Designing a minibinder against a Leifsonia NIPSNAP protein

The target is a NIPSNAP domain-containing protein from Leifsonia.

Target sequence: MITCVVHYTIDPAKIGAFEEFAAAWIRLVNRHGGEHHGYFLPGEGASDQALALFTFPSLAAYERYRQLFGVDPEFIAADRIRDESGCVIRYDRTFMRPLLPRDLQTLEAD

Starting binder: GPILTMAETTALLRELFREQFGGDPSDEQLLGMYEEVDRRMPEEGRMLTRAEAEEVFAAWVRRYRARNNQ

This is the structural model for those sequences.
């Protein structure tokens, strides 16, 4: 299990475009072998920070998804929402091992 | 120079690893290289040239050696 953690610095004036981008990307992850846990948008505090979390069952599953970047028409369409609006100023992506609520129930049963 | 696809970038990183270290990278090592790719890309889904991918590998090697030569 590999969880992708994406931290975004966004333009707050373009939050609507960022939400469209996020909705498209949630669908793409779920359609291509992942499980999206959601985008987390500014609430209280900094107005320009957002977080996305999604998980793949293996490196191989992640690689099949990643290889569609810049190639698959739906991925390209989602990229255009981000690129044309300028809603994302910068991002970073890291990979973590998940410990999810459902995993904890399994661990406690063992 | 010409832009690589993500698949071509991955293949090059594996090749460079084999040339440097004599075997295939572990999953953790490969994910570390993907993190380095993403640091060099201005936006998600942007692709790299061959020269940029070679720079990614070199940067990853420097970080790997710094962590493991302590």
């Amino acid at each position: 299990m590999i969880t992708c953690v994406v931290h975004y610095t966004i333009d707050p004036a373009k939050i609507g475009a960022f939400e469209e981008f996020a909705a498209a990307w949630i669908r793409l992850v779920n359609r291509h072998g992942g499980e999206h846990h959601g985008y987390f948008l500014p609430g209280e505090g900094a107005s320009d920070q957002a977080l996305a979390l999604f998980t793949f069952p293996s490196l191989a599953a992640y690689e099949r998804y990643r290889q569609l970047f810049g190639v698959d028409p739906e991925f390209i369409a989602a990229d255009r929402i981000r690129d044309e609006s300028g809603c994302v100023i910068r991002y970073d992506r890291t990979f973590m091992r998940p410990l999810l609520p459902r995993d904890l129930q399994t661990l406690e049963a063992d | 120079g010409p832009i690589l696809t993500m698949a071509e970038t991955t293949a090059l990183l594996r090749e460079l690893f084999r040339e440097q270290f004599g075997g295939d990278p572990s999953d953790e090592q490969l994910l570390g290289m993907y993190e380095e790719v993403d640091r060099r890309m201005p936006e998600e889904g942007r692709m790299l040239t061959r020269a940029e991918a070679e720079e990614v590998f070199a940067a990853w090697v420097r970080r790997y050696r710094a962590r493991n030569n302590q």

All structures and binding effects described here are predicted by computation, and none has been measured.

The first mutant is E35D+D38R, and its predicted binding is greatly reduced against the starting design, which remains our reference, the best design so far. In the binder's second helix, Glu35 lies against target Thr94 and Phe95 and hydrogen bonds to the Phe95 backbone, while Asp38 forms salt bridges with target Arg66 and Arg93. The mutant cannot be placed reliably on the target. An arginine facing arginines probably causes repulsion, and the shorter Asp35 may miss the backbone, but the two effects cannot be separated.

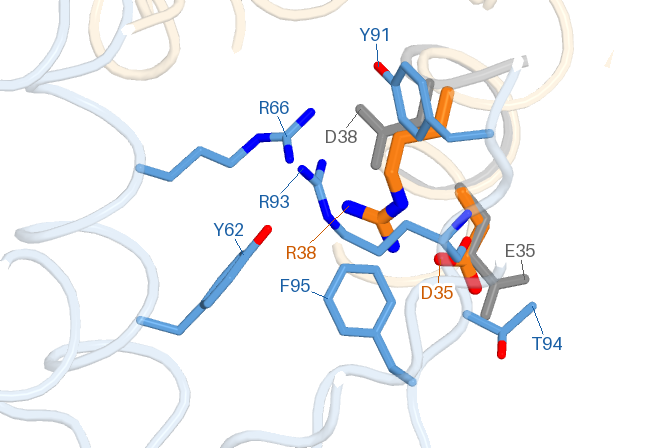
E35D+D38R laid onto the reference pose, with old side chains gray, new ones orange and target residues, including Arg66, Arg93 and Phe95, blue. Each close-up shows one of several predicted models, with close polar atoms joined by dashes; the text follows the consensus of the predictions, so the two can differ.

With E35T+V37Y, predicted binding is essentially unchanged, so the reference stays. Binder Thr35 loses the backbone hydrogen bond and only grazes target Arg93 and Phe95. Nearby on the same helix, Tyr37 makes as little contact with target Arg66 as valine does. Elsewhere, binder Asp38 gains a hydrogen bond to target Tyr91 and binder Glu44 settles against target Tyr8, which may offset the loss.

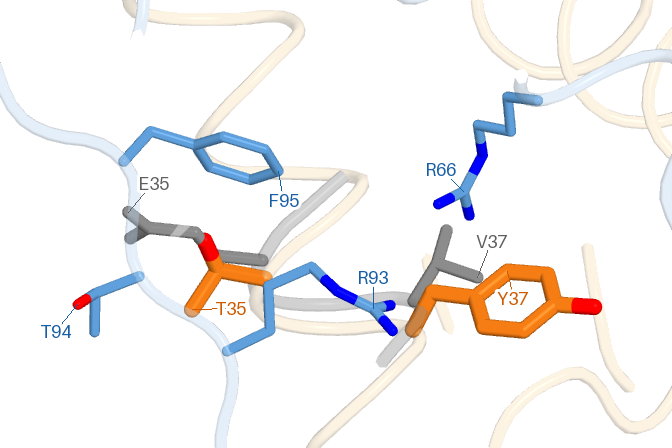
E35T+V37Y beside target Arg66, Arg93, Thr94 and Phe95.

G45T, in the loop after the binder's second helix, improves predicted binding. Glycine makes no lasting contact here, whereas threonine rests against target Trp25 and Phe69 and hydrogen bonds to Asp79 and Arg82. With both a methyl and a hydroxyl group, it seems well suited to this partly aromatic, partly charged patch. Binder Asp38 and the Met41 backbone also gain hydrogen bonds to target Tyr91, although Asp38 gives up target Arg66 and binder Met47 leaves Phe69. This mutant becomes the reference.

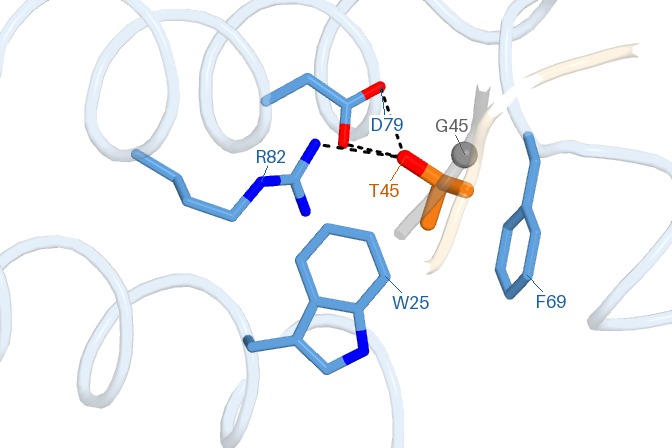
G45T among target Trp25, Phe69, Asp79 and Arg82.

L31D+D38A is far inferior by the score and is dropped. On the reference's second helix, Leu31 touches the hydrophobic target residues Leu59 and Phe95, and Asp38 bonds to target Tyr91 and Arg93. No dependable bound arrangement emerges for the mutant. One edit puts a charge against a nonpolar surface and the other removes a carboxylate from its polar partners, so either could be responsible.

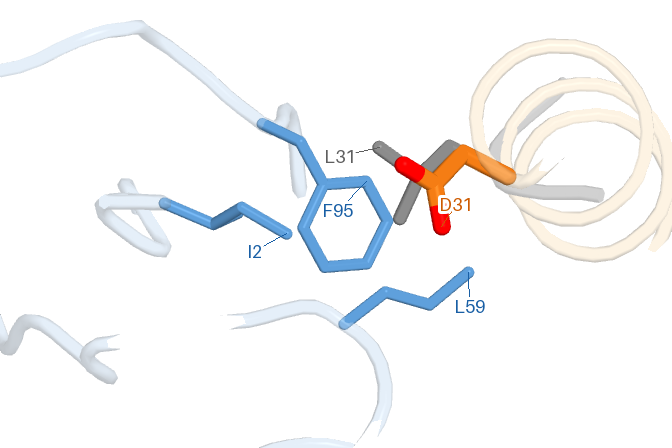
L31D laid onto the reference pose, near target Ile2, Leu59 and Phe95.

Predicted binding is sharply reduced by A7L+Y34E. Binder Ala7, in the first helix, sits against target Gln67. Binder Tyr34, in the second, spreads across target Tyr62, Glu63, Arg66 and Phe95 and hydrogen bonds to Glu63. The mutant's placement is uncertain, but glutamate would remove that broad ring and bring a negative charge toward Glu63. The larger Leu7 might also crowd its site.

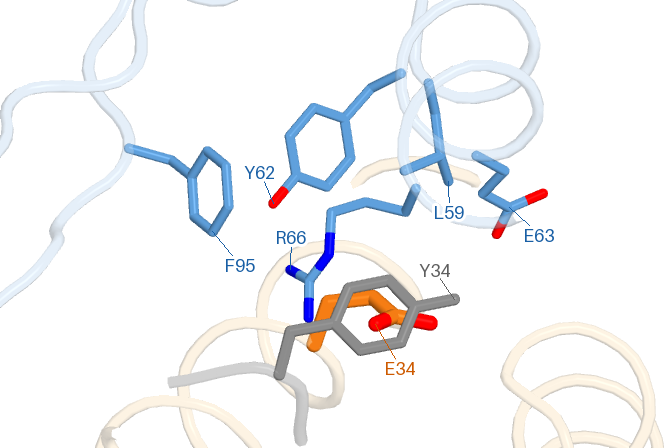
Y34E with target Leu59, Tyr62, Glu63, Arg66 and Phe95.

The mutant L31A+E44R also shows greatly reduced predicted binding. In the reference, loop residue Glu44 lies against target Tyr8 and Tyr91, hydrogen bonds to Tyr8, forms a salt bridge with Arg82 and bonds through its backbone to Arg93. Arginine would reverse the charge at this site, while Ala31 would offer less surface to target Leu59 and Phe95. Both explanations are plausible, and there is no trustworthy mutant complex to inspect.

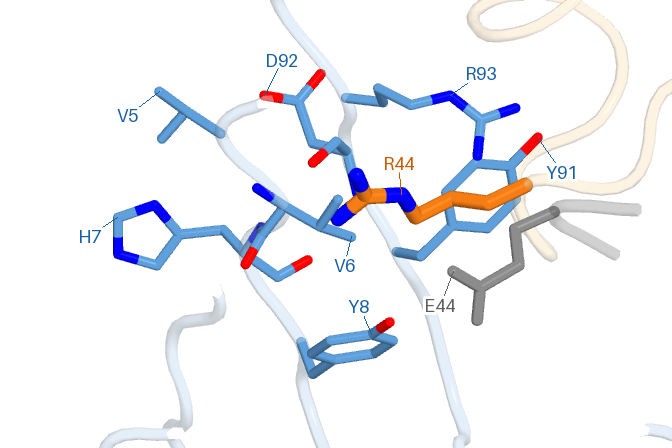
E44R laid onto the reference pose, with target residues including Tyr8, Tyr91 and Arg93.

M47L improves predicted binding and joins G45T in the reference. This binder loop position touches target Gly70 as either methionine or leucine, so the contacts do not explain the gain. Leucine is less flexible and may be easier to hold in place, but that is conjecture.

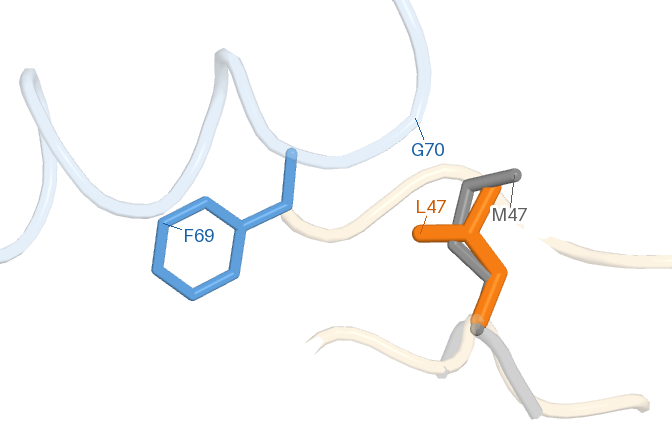
M47L next to target Phe69 and Gly70.

I3K, in the loop at the binder's amino terminus, is inferior by the score and is not kept. Neither side chain engages the target consistently. Farther away, the binder's Met41 backbone loses its hydrogen bond to target Tyr91, and binder Glu44 gains a salt bridge with target Arg93. The cost is presumably indirect, perhaps through the binder's own packing.

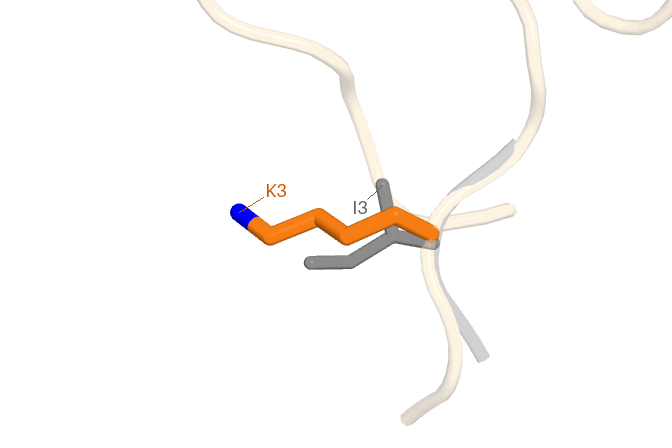
I3K, with no target residue near enough to be drawn.

E44K greatly reduces predicted binding. Binder Lys44 touches only target Asp83, abandoning the glutamate's network with Tyr8, Arg82, Tyr91 and Arg93. Binder Asp38 and Met41 also let go of Tyr91. New contacts appear, including binder Asp38 with target Arg66 and binder Arg46 with target Phe69, but they evidently do not compensate. Because this edit stands alone, it shows that position 44 matters, probably because an acid suits the neighborhood of Arg82 much better than a base.

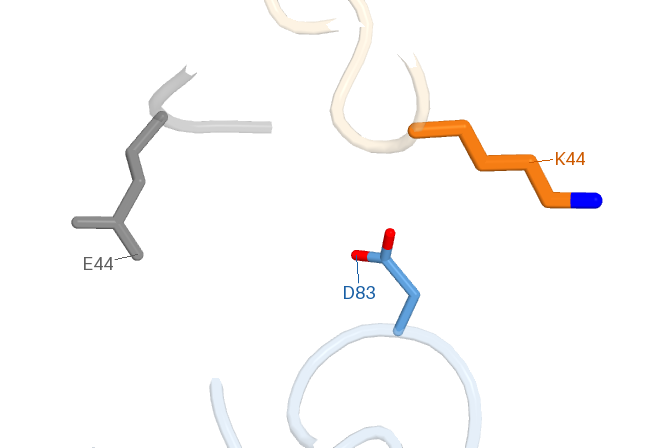
E44K near target Asp83, with the reference binder laid onto the new pose.

D38P+E44D is far inferior to the reference by the score. Its position on the target is unresolved, so we reason from the old contacts. Proline at binder position 38 removes the carboxylate that engages target Tyr91 and Arg93, and it may distort the helix. Binder Asp44 keeps its charge but may be too short to reach target Tyr8 and Arg82. With proline present, we cannot tell whether aspartate alone would be tolerated.

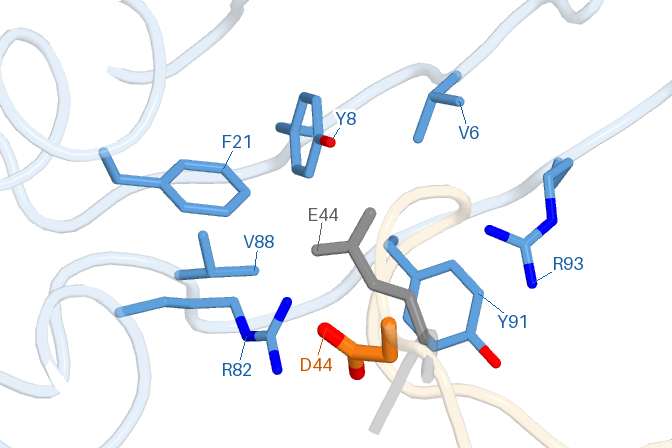
E44D laid onto the reference pose, with target residues including Tyr8, Arg82, Tyr91 and Arg93.

R40A, at the end of the binder's second helix, reduces predicted binding. Neither residue has a persistent target partner, and the only contact change is an added salt bridge from binder Glu44 to target Arg93, which leaves the result unexplained. Arg40 may help to support the binder's own structure.

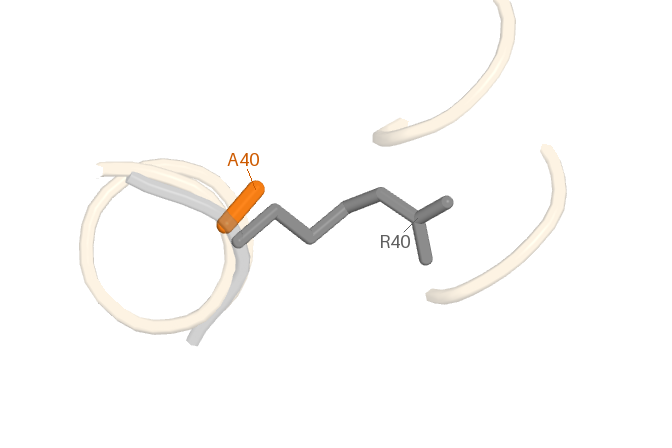
R40A, with no target residue close enough to appear.

T45G restores the original loop glycine, and predicted binding is strongly reduced. The threonine's packing against target Trp25 and Phe69 and its hydrogen bonds to Asp79 and Arg82 give way to glancing contacts with Phe69, Arg82 and Tyr91. The backbone of binder Glu44 also switches from target Arg93 to Arg82. This reversal supports the view that Thr45 anchors the loop, and the reference keeps it.

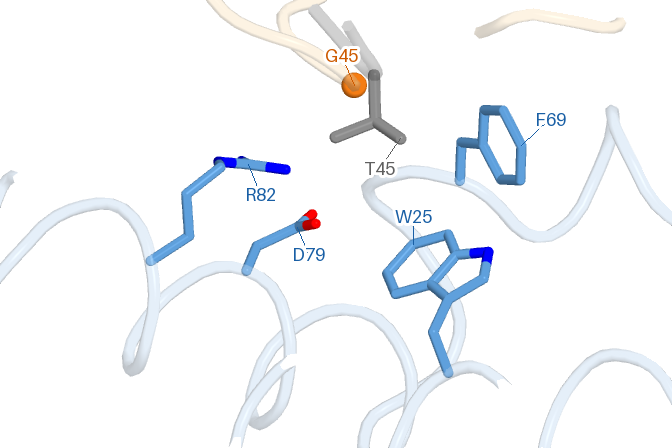
T45G with target Trp25, Phe69, Asp79 and Arg82.

For Y34Q+L47Y, predicted binding is reduced by a wide margin. No convincing complex is obtained. Glutamine at binder position 34 can still form hydrogen bonds, but it lacks the ring that lies against target Tyr62, Glu63, Arg66 and Phe95. Tyrosine at loop position 47 may be too bulky beside target Gly70. Both mutants that replace Tyr34 fare badly, although each carries another edit.

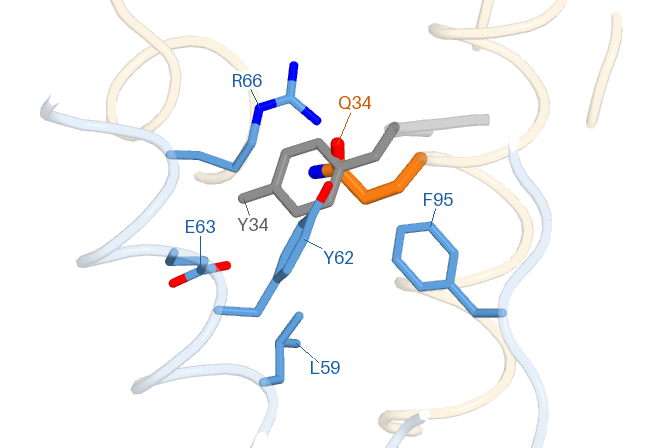
Y34Q among target Leu59, Tyr62, Glu63, Arg66 and Phe95.

L30M+E43S is far superior by the score, and both edits enter the reference. Binder Met30, in the second helix, touches target Leu59 just as leucine does. Ser43, in the loop, keeps the glutamate's backbone hydrogen bond to target Tyr91, while binder Leu47 loses contact with target Gly70. These contacts do not account for so large a gain. Methionine might fit Leu59 more closely, or serine might favor the loop's bound shape, but neither edit can be credited alone.

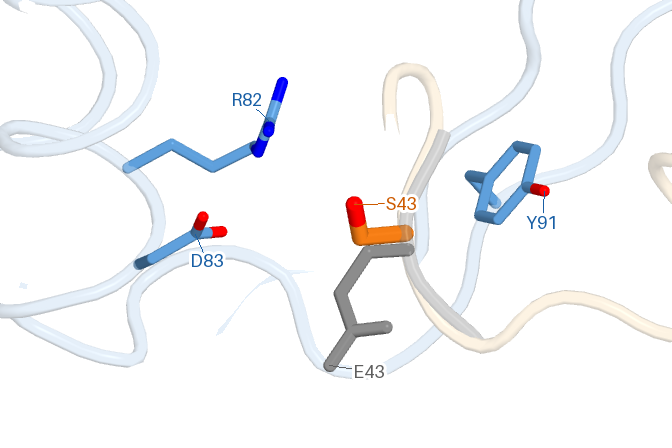
E43S near target Arg82, Asp83 and Tyr91.

M6K, in the binder's first helix, greatly reduces predicted binding against this new reference. Methionine lies against target Arg66 and Phe69. Lysine reaches the same residues but brings its positive charge close to Arg66, so repulsion is a likely cause. Binder Glu44 also loses its hold on target Tyr8. Side chains of similar length can thus behave very differently when one is charged.

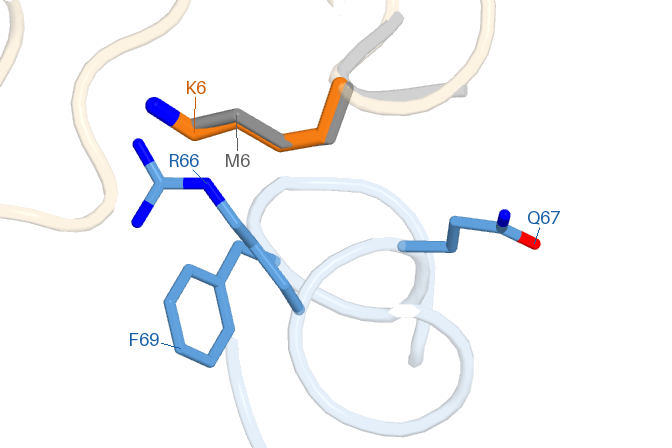
M6K beside target Arg66, Gln67 and Phe69.

With R14V, also in the first helix, predicted binding is reduced. Binder Arg14 forms a salt bridge with target Glu63, whereas the short, neutral valine finds no regular partner. Losing that ion pair is the simplest explanation, though the binder's loop also sheds contacts, including the salt bridge from Glu44 to target Arg82.

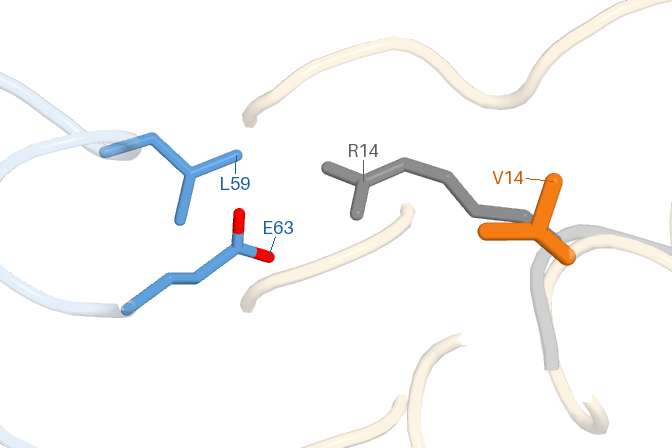
R14V with target Leu59 and Glu63.

R14K is likewise inferior by the score. Lysine retains the positive charge but only brushes target Glu63, and the binder's Met41 backbone loses its bond to target Tyr91. Taken with valine, this suggests that charge alone is insufficient and that the salt bridge depends on arginine's reach and broad guanidinium group.

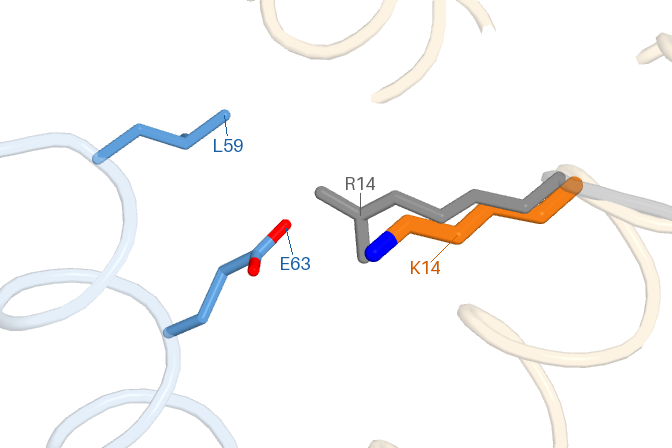
R14K with target Leu59 and Glu63.

A7T+T10W, both in the first helix, gives much reduced predicted binding. Binder Thr7 hydrogen bonds to target Gln67, which alanine simply rests against. Trp10 presses on target Glu63 and Arg66, where threonine hardly reaches Glu63. Among the accompanying shifts, binder Tyr34 leaves target Arg66 and picks up Leu59, and binder Met6 loses target Phe69. The bulky tryptophan may displace these neighbors, although Thr7 could share the blame. Added contacts need not make a better design.

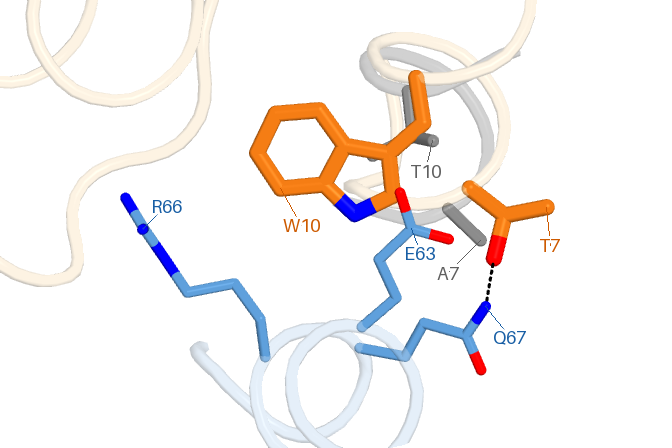
A7T+T10W near target Glu63, Arg66 and Gln67.

The best design overall carries L30M+E43S+G45T+M47L. Its predicted binding is greatly improved over the start, and its interface is modelled with confidence.

Final binder: GPILTMAETTALLRELFREQFGGDPSDEQMLGMYEEVDRRMPSETRLLTRAEAEEVFAAWVRRYRARNNQ

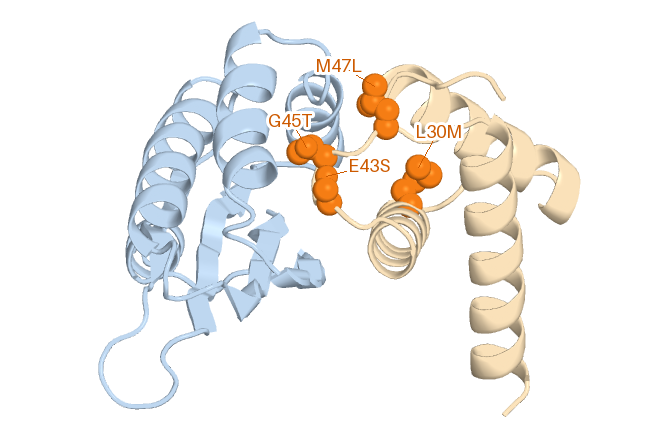
The whole final complex, with the target pale blue, the binder pale orange and side chains that differ from the start as orange spheres.

The predictions favor a binder whose second helix presents hydrophobic Met30 and Leu31 to target Leu59, with Leu31 also reaching Ile2 and Phe95. They favor aromatic Tyr34 across target Tyr62, Glu63, Arg66 and Phe95, and acidic Asp38 beside Tyr91 and Arg93, though the evidence for all these positions comes from paired edits. The hydrogen bond from binder Glu35 appears more dispensable.

Single edits give firmer guidance. The binder's loop does best with glutamate at 44, facing target Tyr8 and Arg82, and threonine at 45, joining the aromatic Trp25 and Phe69 to the charged Asp79 and Arg82. Its first helix does best with neutral methionine at 6 and arginine at 14, opposite target Glu63. Binder Ile3, Arg40 and Leu47, and Ser43 together with Met30, are also favored, for reasons the contacts leave unclear.

The predictions argue against positive charges facing the target's arginines, at binder positions 6, 44 and probably 38, and against removing the side chain at 45. More tentatively, they disfavor small or polar replacements at 31 and 34, proline in the second helix, and added bulk around positions 7 and 10.